Nanobody substitutions against a bacterial gamma-butyrobetaine hydroxylase-like domain

The target is a bacterial gamma-butyrobetaine hydroxylase-like N-terminal domain-containing protein.

Target sequence: MQAKSIQRTADGIQIEWQDGHLSVYTAEYLRRACPCAVCKEVPERVTTGFLPAADFSGRKIDILKATPVGWYALQFTFSDGHETGIYSYELLRGICLCAKCRSP

Starting nanobody, numbered sequentially along the chain: DVQLVESGGGLVQAGGSLGLSCAASGTSSHLYLMGWYRQAPGKQREMVATSLSRGYIHYADSAKGRFTISRDNAKNTVYLQMNSLKPEDTAVYYCNYFDPDYHGHGGNYWGQGTQVTVSS

In silico complex, binder last:
Amino acid sequence: MQAKSIQRTADGIQIEWQDGHLSVYTAEYLRRACPCAVCKEVPERVTTGFLPAADFSGRKIDILKATPVGWYALQFTFSDGHETGIYSYELLRGICLCAKCRSP
Amino acid sequence: DVQLVESGGGLVQAGGSLGLSCAASGTSSHLYLMGWYRQAPGKQREMVATSLSRGYIHYADSAKGRFTISRDNAKNTVYLQMNSLKPEDTAVYYCNYFDPDYHGHGGNYWGQGTQVTVSS
């Protein structure tokens, strides 16, 4: 899976894929989807049965920087200082919420 | 193998309520990305509600204020509570699961669907 272009939007980024599909992501969504080891180990109790306390207290999460990692991934620097996640293009395509990206 | 089984569909009058369940097996323990999609006859499948394991929830505009997604990770189950139902909510409702790390690579899985019919 390869990206053709990556562009900043008002609320995050968009990716145009080589197959022509356009995926749009908010910075908050990407921050919550972070695949790094620390984020994967978030306690179940923080997330189970309760709608997110993903309340940044009125503060918007922004993407300050997006850095290519080889040919296969992006690393984001978020406005809360978090930058440890490596988002493969396979992962980024897989978390696009549109039904076409979810096709069998 | 991952399997998703939806249940809770049926016939309901407009203004009524219905709760859907999706029981997952063969998945990772944290159910990374779960969602509900629907497809009416002759229409494209569309997102209704999605939930990340870390608590981010997103609703389609048509569902906001009427539908609530929730999850019980101990039971490997995701729910969709649908209130104030309208005839235009009539569709087959599908559960979807994505796991970026299943067996070392990403996996995208669908249930077989459950029919929801809202009579006027």

All structures and binding outcomes here are computer predictions, not measurements.

The first candidate is L33A+I57V+G106P. The binder's Leu33, in CDR1, rests against the target's Ile95, Leu97 and Arg102, while Ile57 in CDR2 grazes the target's Leu51 and Gly106 in CDR3 has no lasting contact. The combination is predicted to impair binding, and the model cannot place it reliably. Alanine probably leaves a gap against a hydrophobic patch, though proline could also distort CDR3.

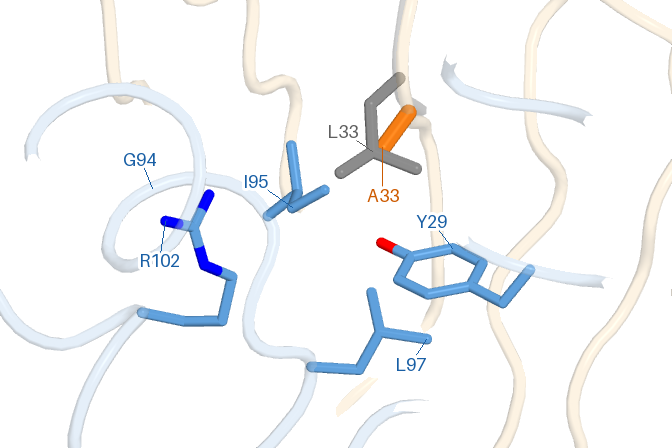
L33A near the target's Ile95, Leu97 and Arg102, with the old side chain gray, the new one orange and target residues blue. In every panel, a dashed line is a polar contact in that particular model; only those that persist from model to model count as bonds in the text.

Next comes Y32W+R54Y+N96Y, again on the starting design. Tyr32 in CDR1 lies against the target's Ala33 and Ile95 and hydrogen-bonds to the Ala33 backbone. Arg54 in CDR2 bonds with the target's Arg31 and Arg32 backbone and touches Cys39, and Asn96 in CDR3 bonds to the target's Arg102. These substitutions are expected to hurt badly, leaving no dependable pose. Three hydrogen-bonding sites change together, and the aromatic replacements may not fit them.

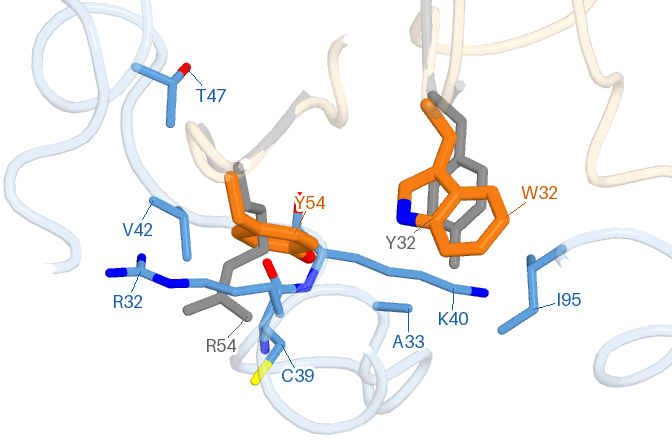
R54Y and Y32W, laid onto the earlier pose, near the target's Arg32, Ala33 and Cys39.

I57V alone shortens the side chain that brushes the target's Leu51. It is predicted to be harmless but no improvement, and is not kept. Valine has no steady partner, and the binder's Tyr32 loses its side-chain packing with the target's Ala33. This suggests that the first candidate suffered from its other substitutions.

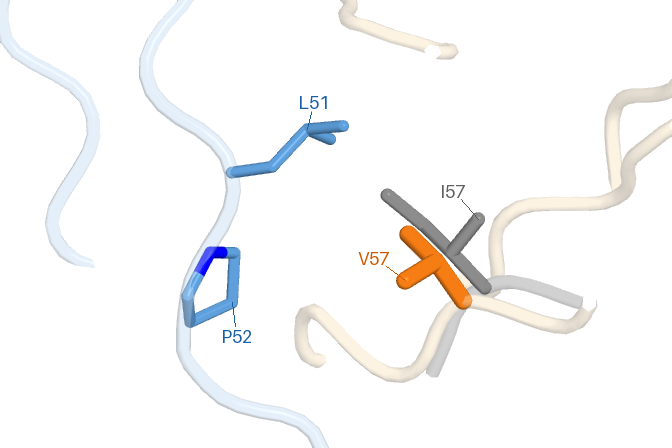
I57V beside the target's Leu51 and Pro52.

T50D+S53P+N108V changes Thr50 in CDR2, which meets the target's Leu97, and Ser53, which has no regular contact. It also replaces Asn108 in CDR3, which leans on the target's Arg102 and hydrogen-bonds to its backbone. The set is predicted to be very harmful, and its placement is uncertain. Aspartate puts a charge beside a leucine, proline restricts the loop, and valine's side chain cannot hydrogen-bond; any of these could be responsible.

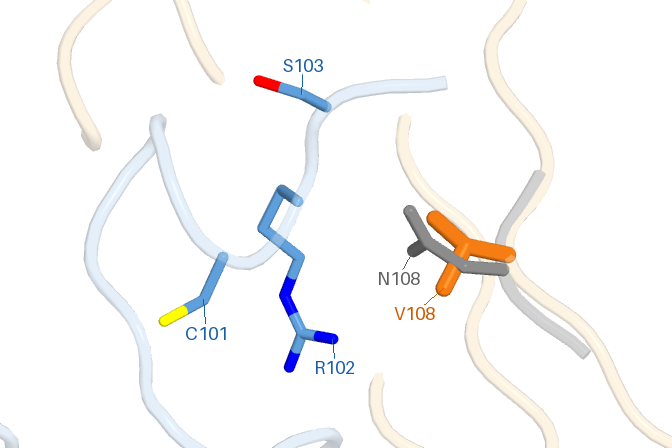
N108V, laid onto the earlier pose, beside the target's Arg102.

In L33Y+L52F+H105K, Leu33 is the residue against the target's Ile95 and Leu97, Leu52 in CDR2 sits on the target's helical Tyr29, Arg32 and Ala33, and His105 in CDR3 has no stable partner. The candidate is predicted to impair binding severely, with no credible complex. Two larger rings in the middle of the interface may be too much together.

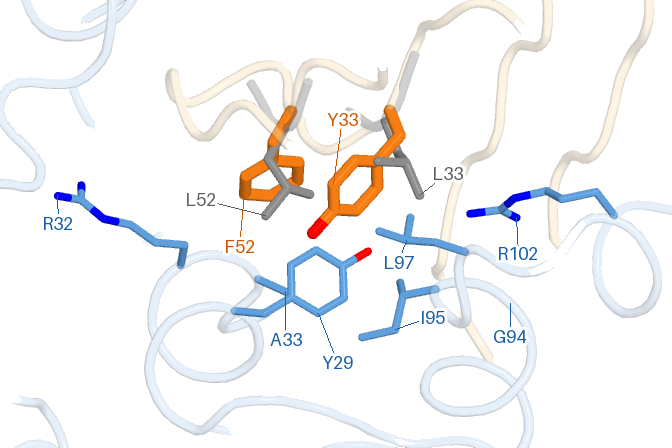
L33Y and L52F, laid onto the earlier pose, near the target's Tyr29, Ala33 and Leu97.

R54D+F98L+D101T reverses the charge of Arg54, which lies near the target's like-charged Arg31. In CDR3 it replaces Phe98, which covers the target's Gly94 and Ile95, and Asp101, which forms a salt bridge with the target's Lys40. It is expected to hurt greatly, and no reliable pose emerges. Any relief of repulsion is apparently outweighed: aspartate cannot donate arginine's side-chain hydrogen bonds, and the ring and salt bridge go too.

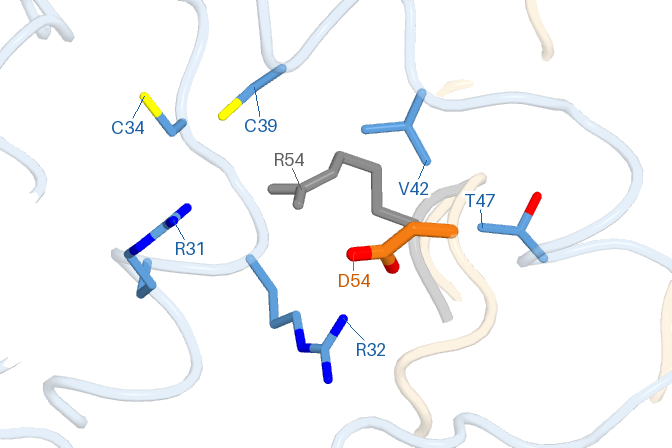
R54D, laid onto the earlier pose, near the target's Arg31, Arg32 and Cys39.

I57M puts a flexible side chain where isoleucine skims the target's Leu51. The substitution is predicted to be neutral and is set aside. Methionine finds no lasting contact, as might be expected at the edge of the interface.

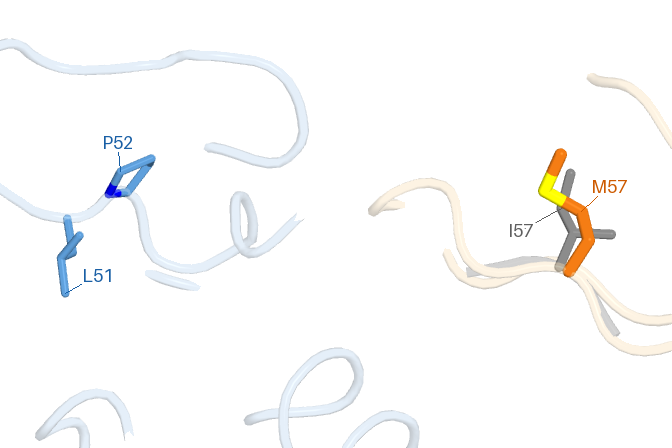
I57M beside the target's Leu51 and Pro52.

F98Q replaces only the ring lying over the target's Gly94 and Ile95. This is predicted to be harmful, and the model loses confidence in the pose. A helical glycine leaves a shallow surface that a flat ring can cover, and a flexible, polar glutamine is probably a poor substitute.

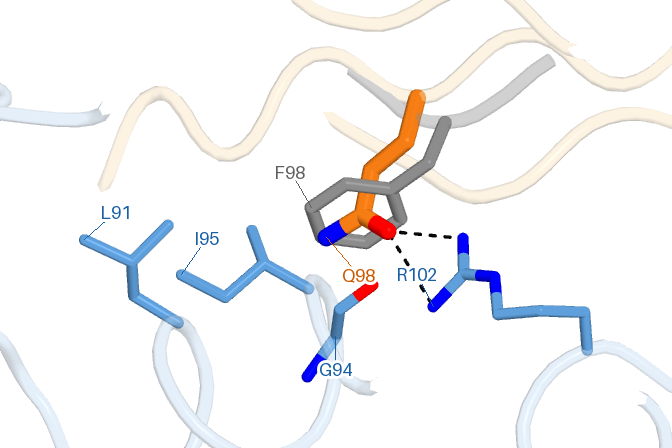
F98Q near the target's Gly94 and Ile95.

L52F+G55N+P100I alters Leu52 on the target's Tyr29, Arg32 and Ala33, Gly55 in CDR2 just within reach of the target's Pro52, and Pro100 in CDR3 against the target's Leu91. A large impairment of binding is predicted, without a trustworthy pose. Glycine and proline both shape loops, so backbone changes are a possible cause.

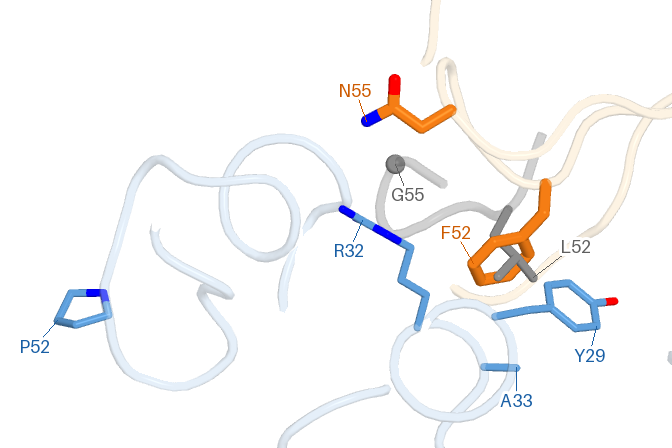
L52F and G55N near the target's Tyr29, Arg32, Ala33 and Pro52.

I57T makes the marginal neighbor of the target's Leu51 polar. It is expected neither to help nor to hurt, and the starting design stays. Threonine makes no steady contact, but the pose shifts, with the binder's Arg54 trading its bonds to the target's Arg31 and Arg32 for one to the Cys39 backbone. Position 57 seems indifferent among these similarly sized residues.

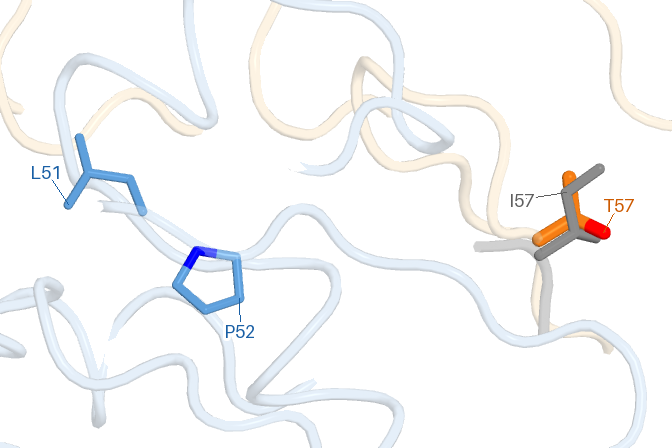
I57T beside the target's Leu51 and Pro52.

F98Y adds a hydroxyl to the ring over the target's Gly94 and Ile95. It is predicted to improve binding and becomes the best design so far. Tyrosine keeps both contacts and also reaches the target's Leu91 and Arg102. Unlike glutamine, it preserves the aromatic face, and the wider coverage probably explains the gain.

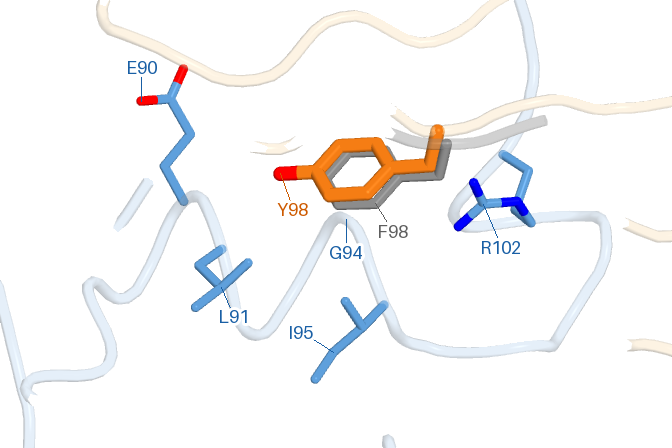
F98Y among the target's Leu91, Gly94, Ile95 and Arg102.

On that background comes G55L+Y97F+N108T. Gly55 now lightly touches the target's Glu44 and Leu51, Tyr97 in CDR3 grazes the target's Arg102, and Asn108 bonds to the Arg102 backbone. The candidate is predicted to be very harmful and cannot be positioned with confidence. Leucine may strain a turn suited to glycine, or threonine may be too short to keep asparagine's bond.

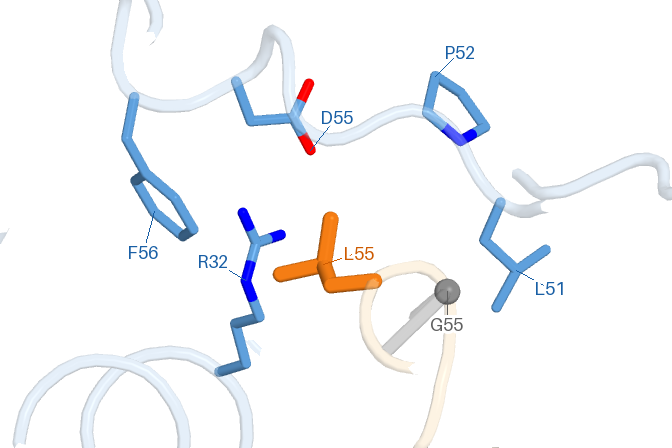
G55L near the target's Leu51 and Pro52.

T50Q+L52F+D101F, also on the Tyr98 design, changes the residues that meet the target's Leu97, the helix around Tyr29, and Lys40, respectively. It is expected to hurt substantially, and the binding mode is unresolved. The salt bridge cannot survive, and glutamine may crowd the target's Leu97, but the effects cannot be separated.

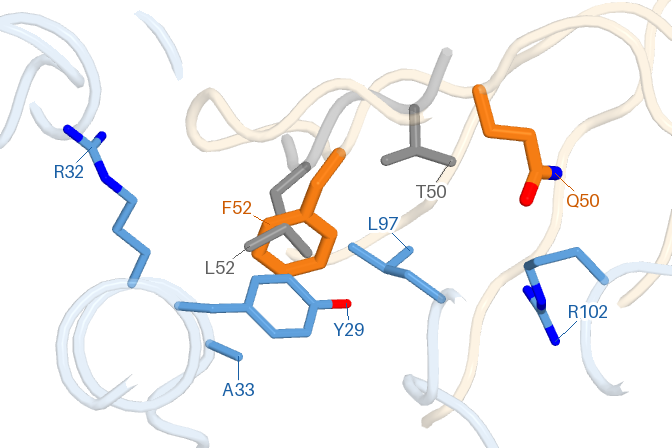
L52F and T50Q near the target's Tyr29, Arg32, Ala33 and Leu97.

S51Y+L52F+P100L replaces Ser51 in CDR2, which has no consistent contact, Leu52 on the target's Tyr29, Arg32 and Ala33, and Pro100, now only brushing the target's Leu91. Together they are predicted to improve binding greatly, and all three join Tyr98 in the best design so far. Tyr51 hydrogen-bonds to the backbone of the target's Arg45, Phe52 keeps leucine's partners, and Leu100 reaches the target's Ile95.

The surroundings adjust as well. The binder's Tyr32 trades its bond to the target's Ala33 for one to Glu44, and the binder's Leu33 gains the target's Tyr29. Arg54 no longer rests on the target's Cys39, and Asn96 loses its bond to the target's Arg102. The gain may come from engaging the target's Glu44 and Arg45 loop while adding hydrophobic contact, though no single substitution can be credited. Phe52 is evidently acceptable here, so its earlier failures probably depended on the accompanying changes.

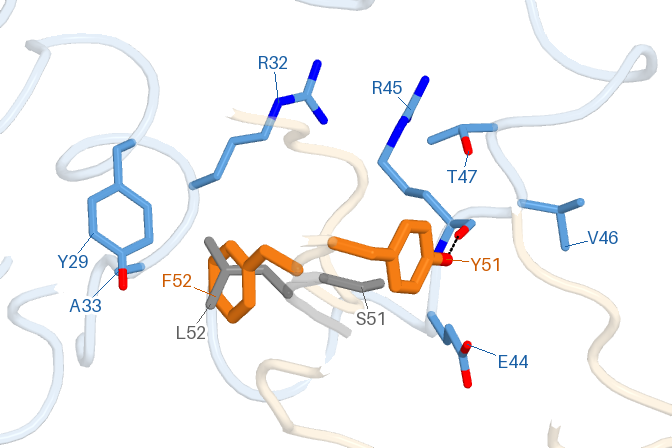
L52F and S51Y near the target's Tyr29, Arg32, Glu44 and Arg45.

Y98F+L100F+H103N lies entirely within CDR3. Tyr98 now contacts the target's Gly94 and Arg102, Leu100 meets Ile95, and His103 just reaches Glu90. The set is predicted to be helpful and is carried forward. Phe98 retains the target's Arg102, Phe100 spans Leu91 and Ile95, and Asn103 lightly touches Glu90 and Leu91, while the binder's Tyr102 gives up Leu91. The larger ring at 100 plausibly covers this hydrophobic helix face better and may make the hydroxyl at 98 dispensable.

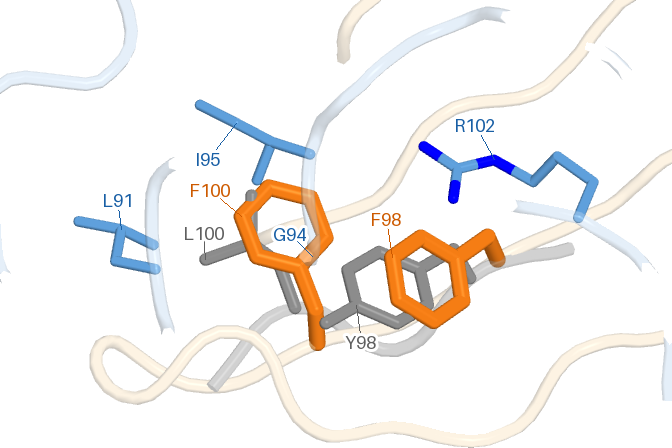
Y98F and L100F near the target's Leu91, Ile95 and Arg102.

N108W replaces the asparagine that rests on the target's Arg102 and bonds to its backbone. This single substitution is predicted to impair binding severely, leaving the pose in doubt. Tryptophan can stack with arginine, but here it probably lacks the room or geometry to keep the bond. The valine and threonine candidates fit a preference for asparagine, although they carried other changes.

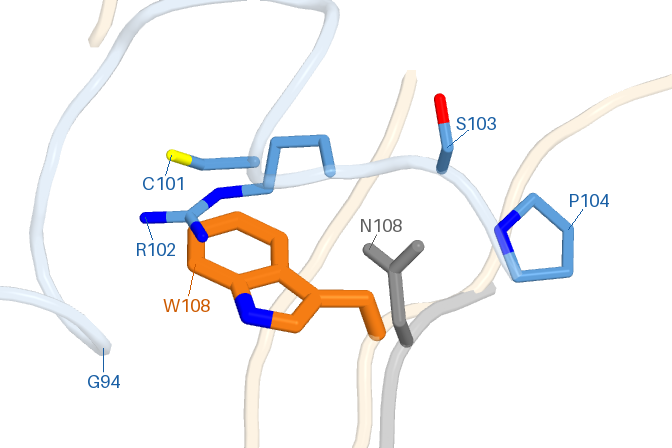
N108W, laid onto the earlier pose, near the target's Arg102, Ser103 and Pro104.

H58F changes a CDR2 residue lying against the target's Leu97. It is expected to hurt a great deal and is dropped. Phenylalanine keeps that contact and adds the target's Tyr29, but the binder's Thr50 loses the target's Leu97 and Arg54 no longer lies against the target's Arg32. The larger ring may displace its neighbors, though these contacts do not fully explain so large an effect.

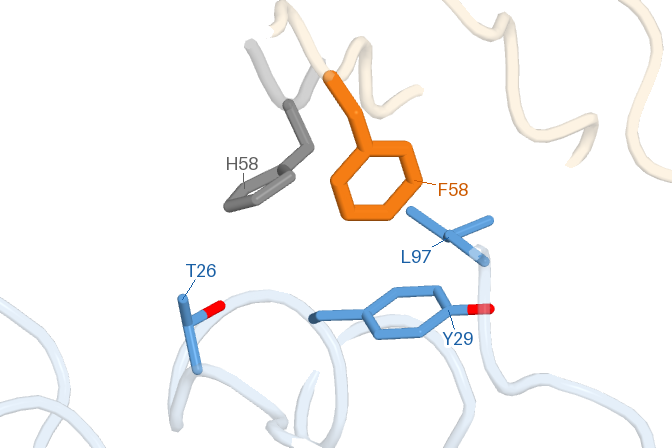
H58F near the target's Tyr29 and Leu97.

Y51S+F100V+N103H restores two starting residues and shrinks a third position. Tyr51 at this point only grazes the target's Arg45, Phe100 covers Leu91 and Ile95, and Asn103 skims Glu90 and Leu91. The candidate is predicted to be strongly harmful. Ser51 has no steady contact, Val100 keeps only the target's Ile95, and His103 brushes Lys40. The binder's Arg54 loses a bond to the target's Val42, and Tyr56 loses the target's Arg32. A new salt bridge from the binder's Arg71 to the target's Glu44, and Tyr102 regaining the target's Leu91, do not compensate. Lost aromatic bulk at 51 or 100 is a plausible cause.

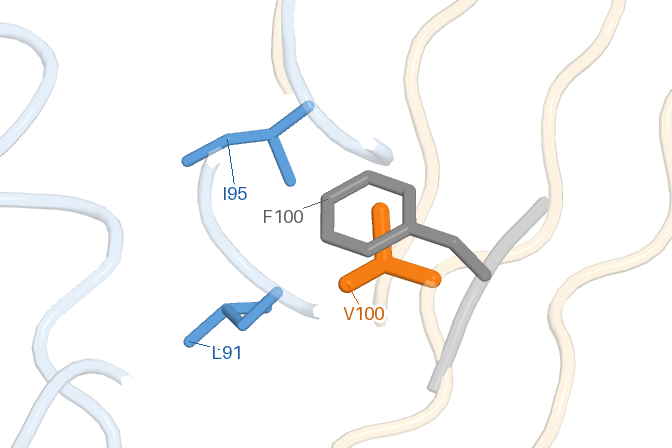
F100V beside the target's Leu91 and Ile95.

The best design overall is therefore the one reached with Y98F+L100F+H103N, which differs from the start by S51Y+L52F+P100F+H103N. It is predicted to bind far better, with a confidently modelled interface.

Final sequence: DVQLVESGGGLVQAGGSLGLSCAASGTSSHLYLMGWYRQAPGKQREMVATYFSRGYIHYADSAKGRFTISRDNAKNTVYLQMNSLKPEDTAVYYCNYFDFDYNGHGGNYWGQGTQVTVSS

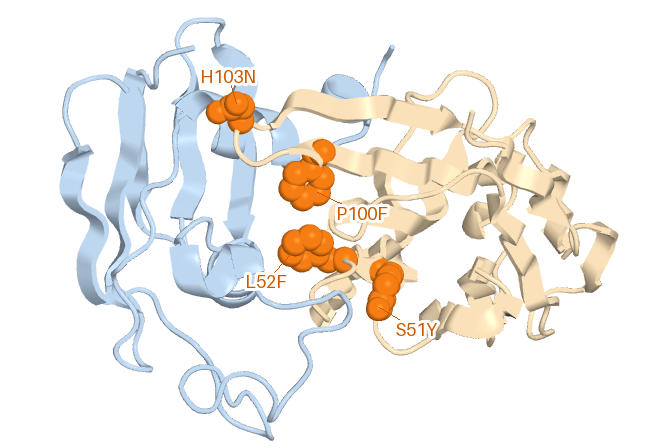
The final complex, with the target pale blue, the binder pale orange and side chains that differ from the start as orange spheres.

The predictions favor aromatic cover on two helical patches of the target: Phe52 and Tyr56 over Tyr29 and Arg32, and Phe100 over Leu91 and Ile95, with phenylalanine or tyrosine at 98 alongside. The target's Leu97 is met by the binder's Leu33, Thr50 and His58, where the original, moderately sized residues fare best. Around these patches, the favored design hydrogen-bonds to the target's backbone: Asn108 and the framework's Trp110 at Arg102, Tyr37 at Leu97, Ser53 at Arg45, and Arg54 at Arg32, Cys39 and Val42. The binder's His30 and Tyr32 bond to the target's Glu44. Tyr51 and Asn103 belong to the favored combination, though neither was tested alone, and position 57 offers little. The clearest things to avoid are glutamine at 98, tryptophan at 108 and phenylalanine at 58. Changing several established polar contacts at once is also predicted to be harmful.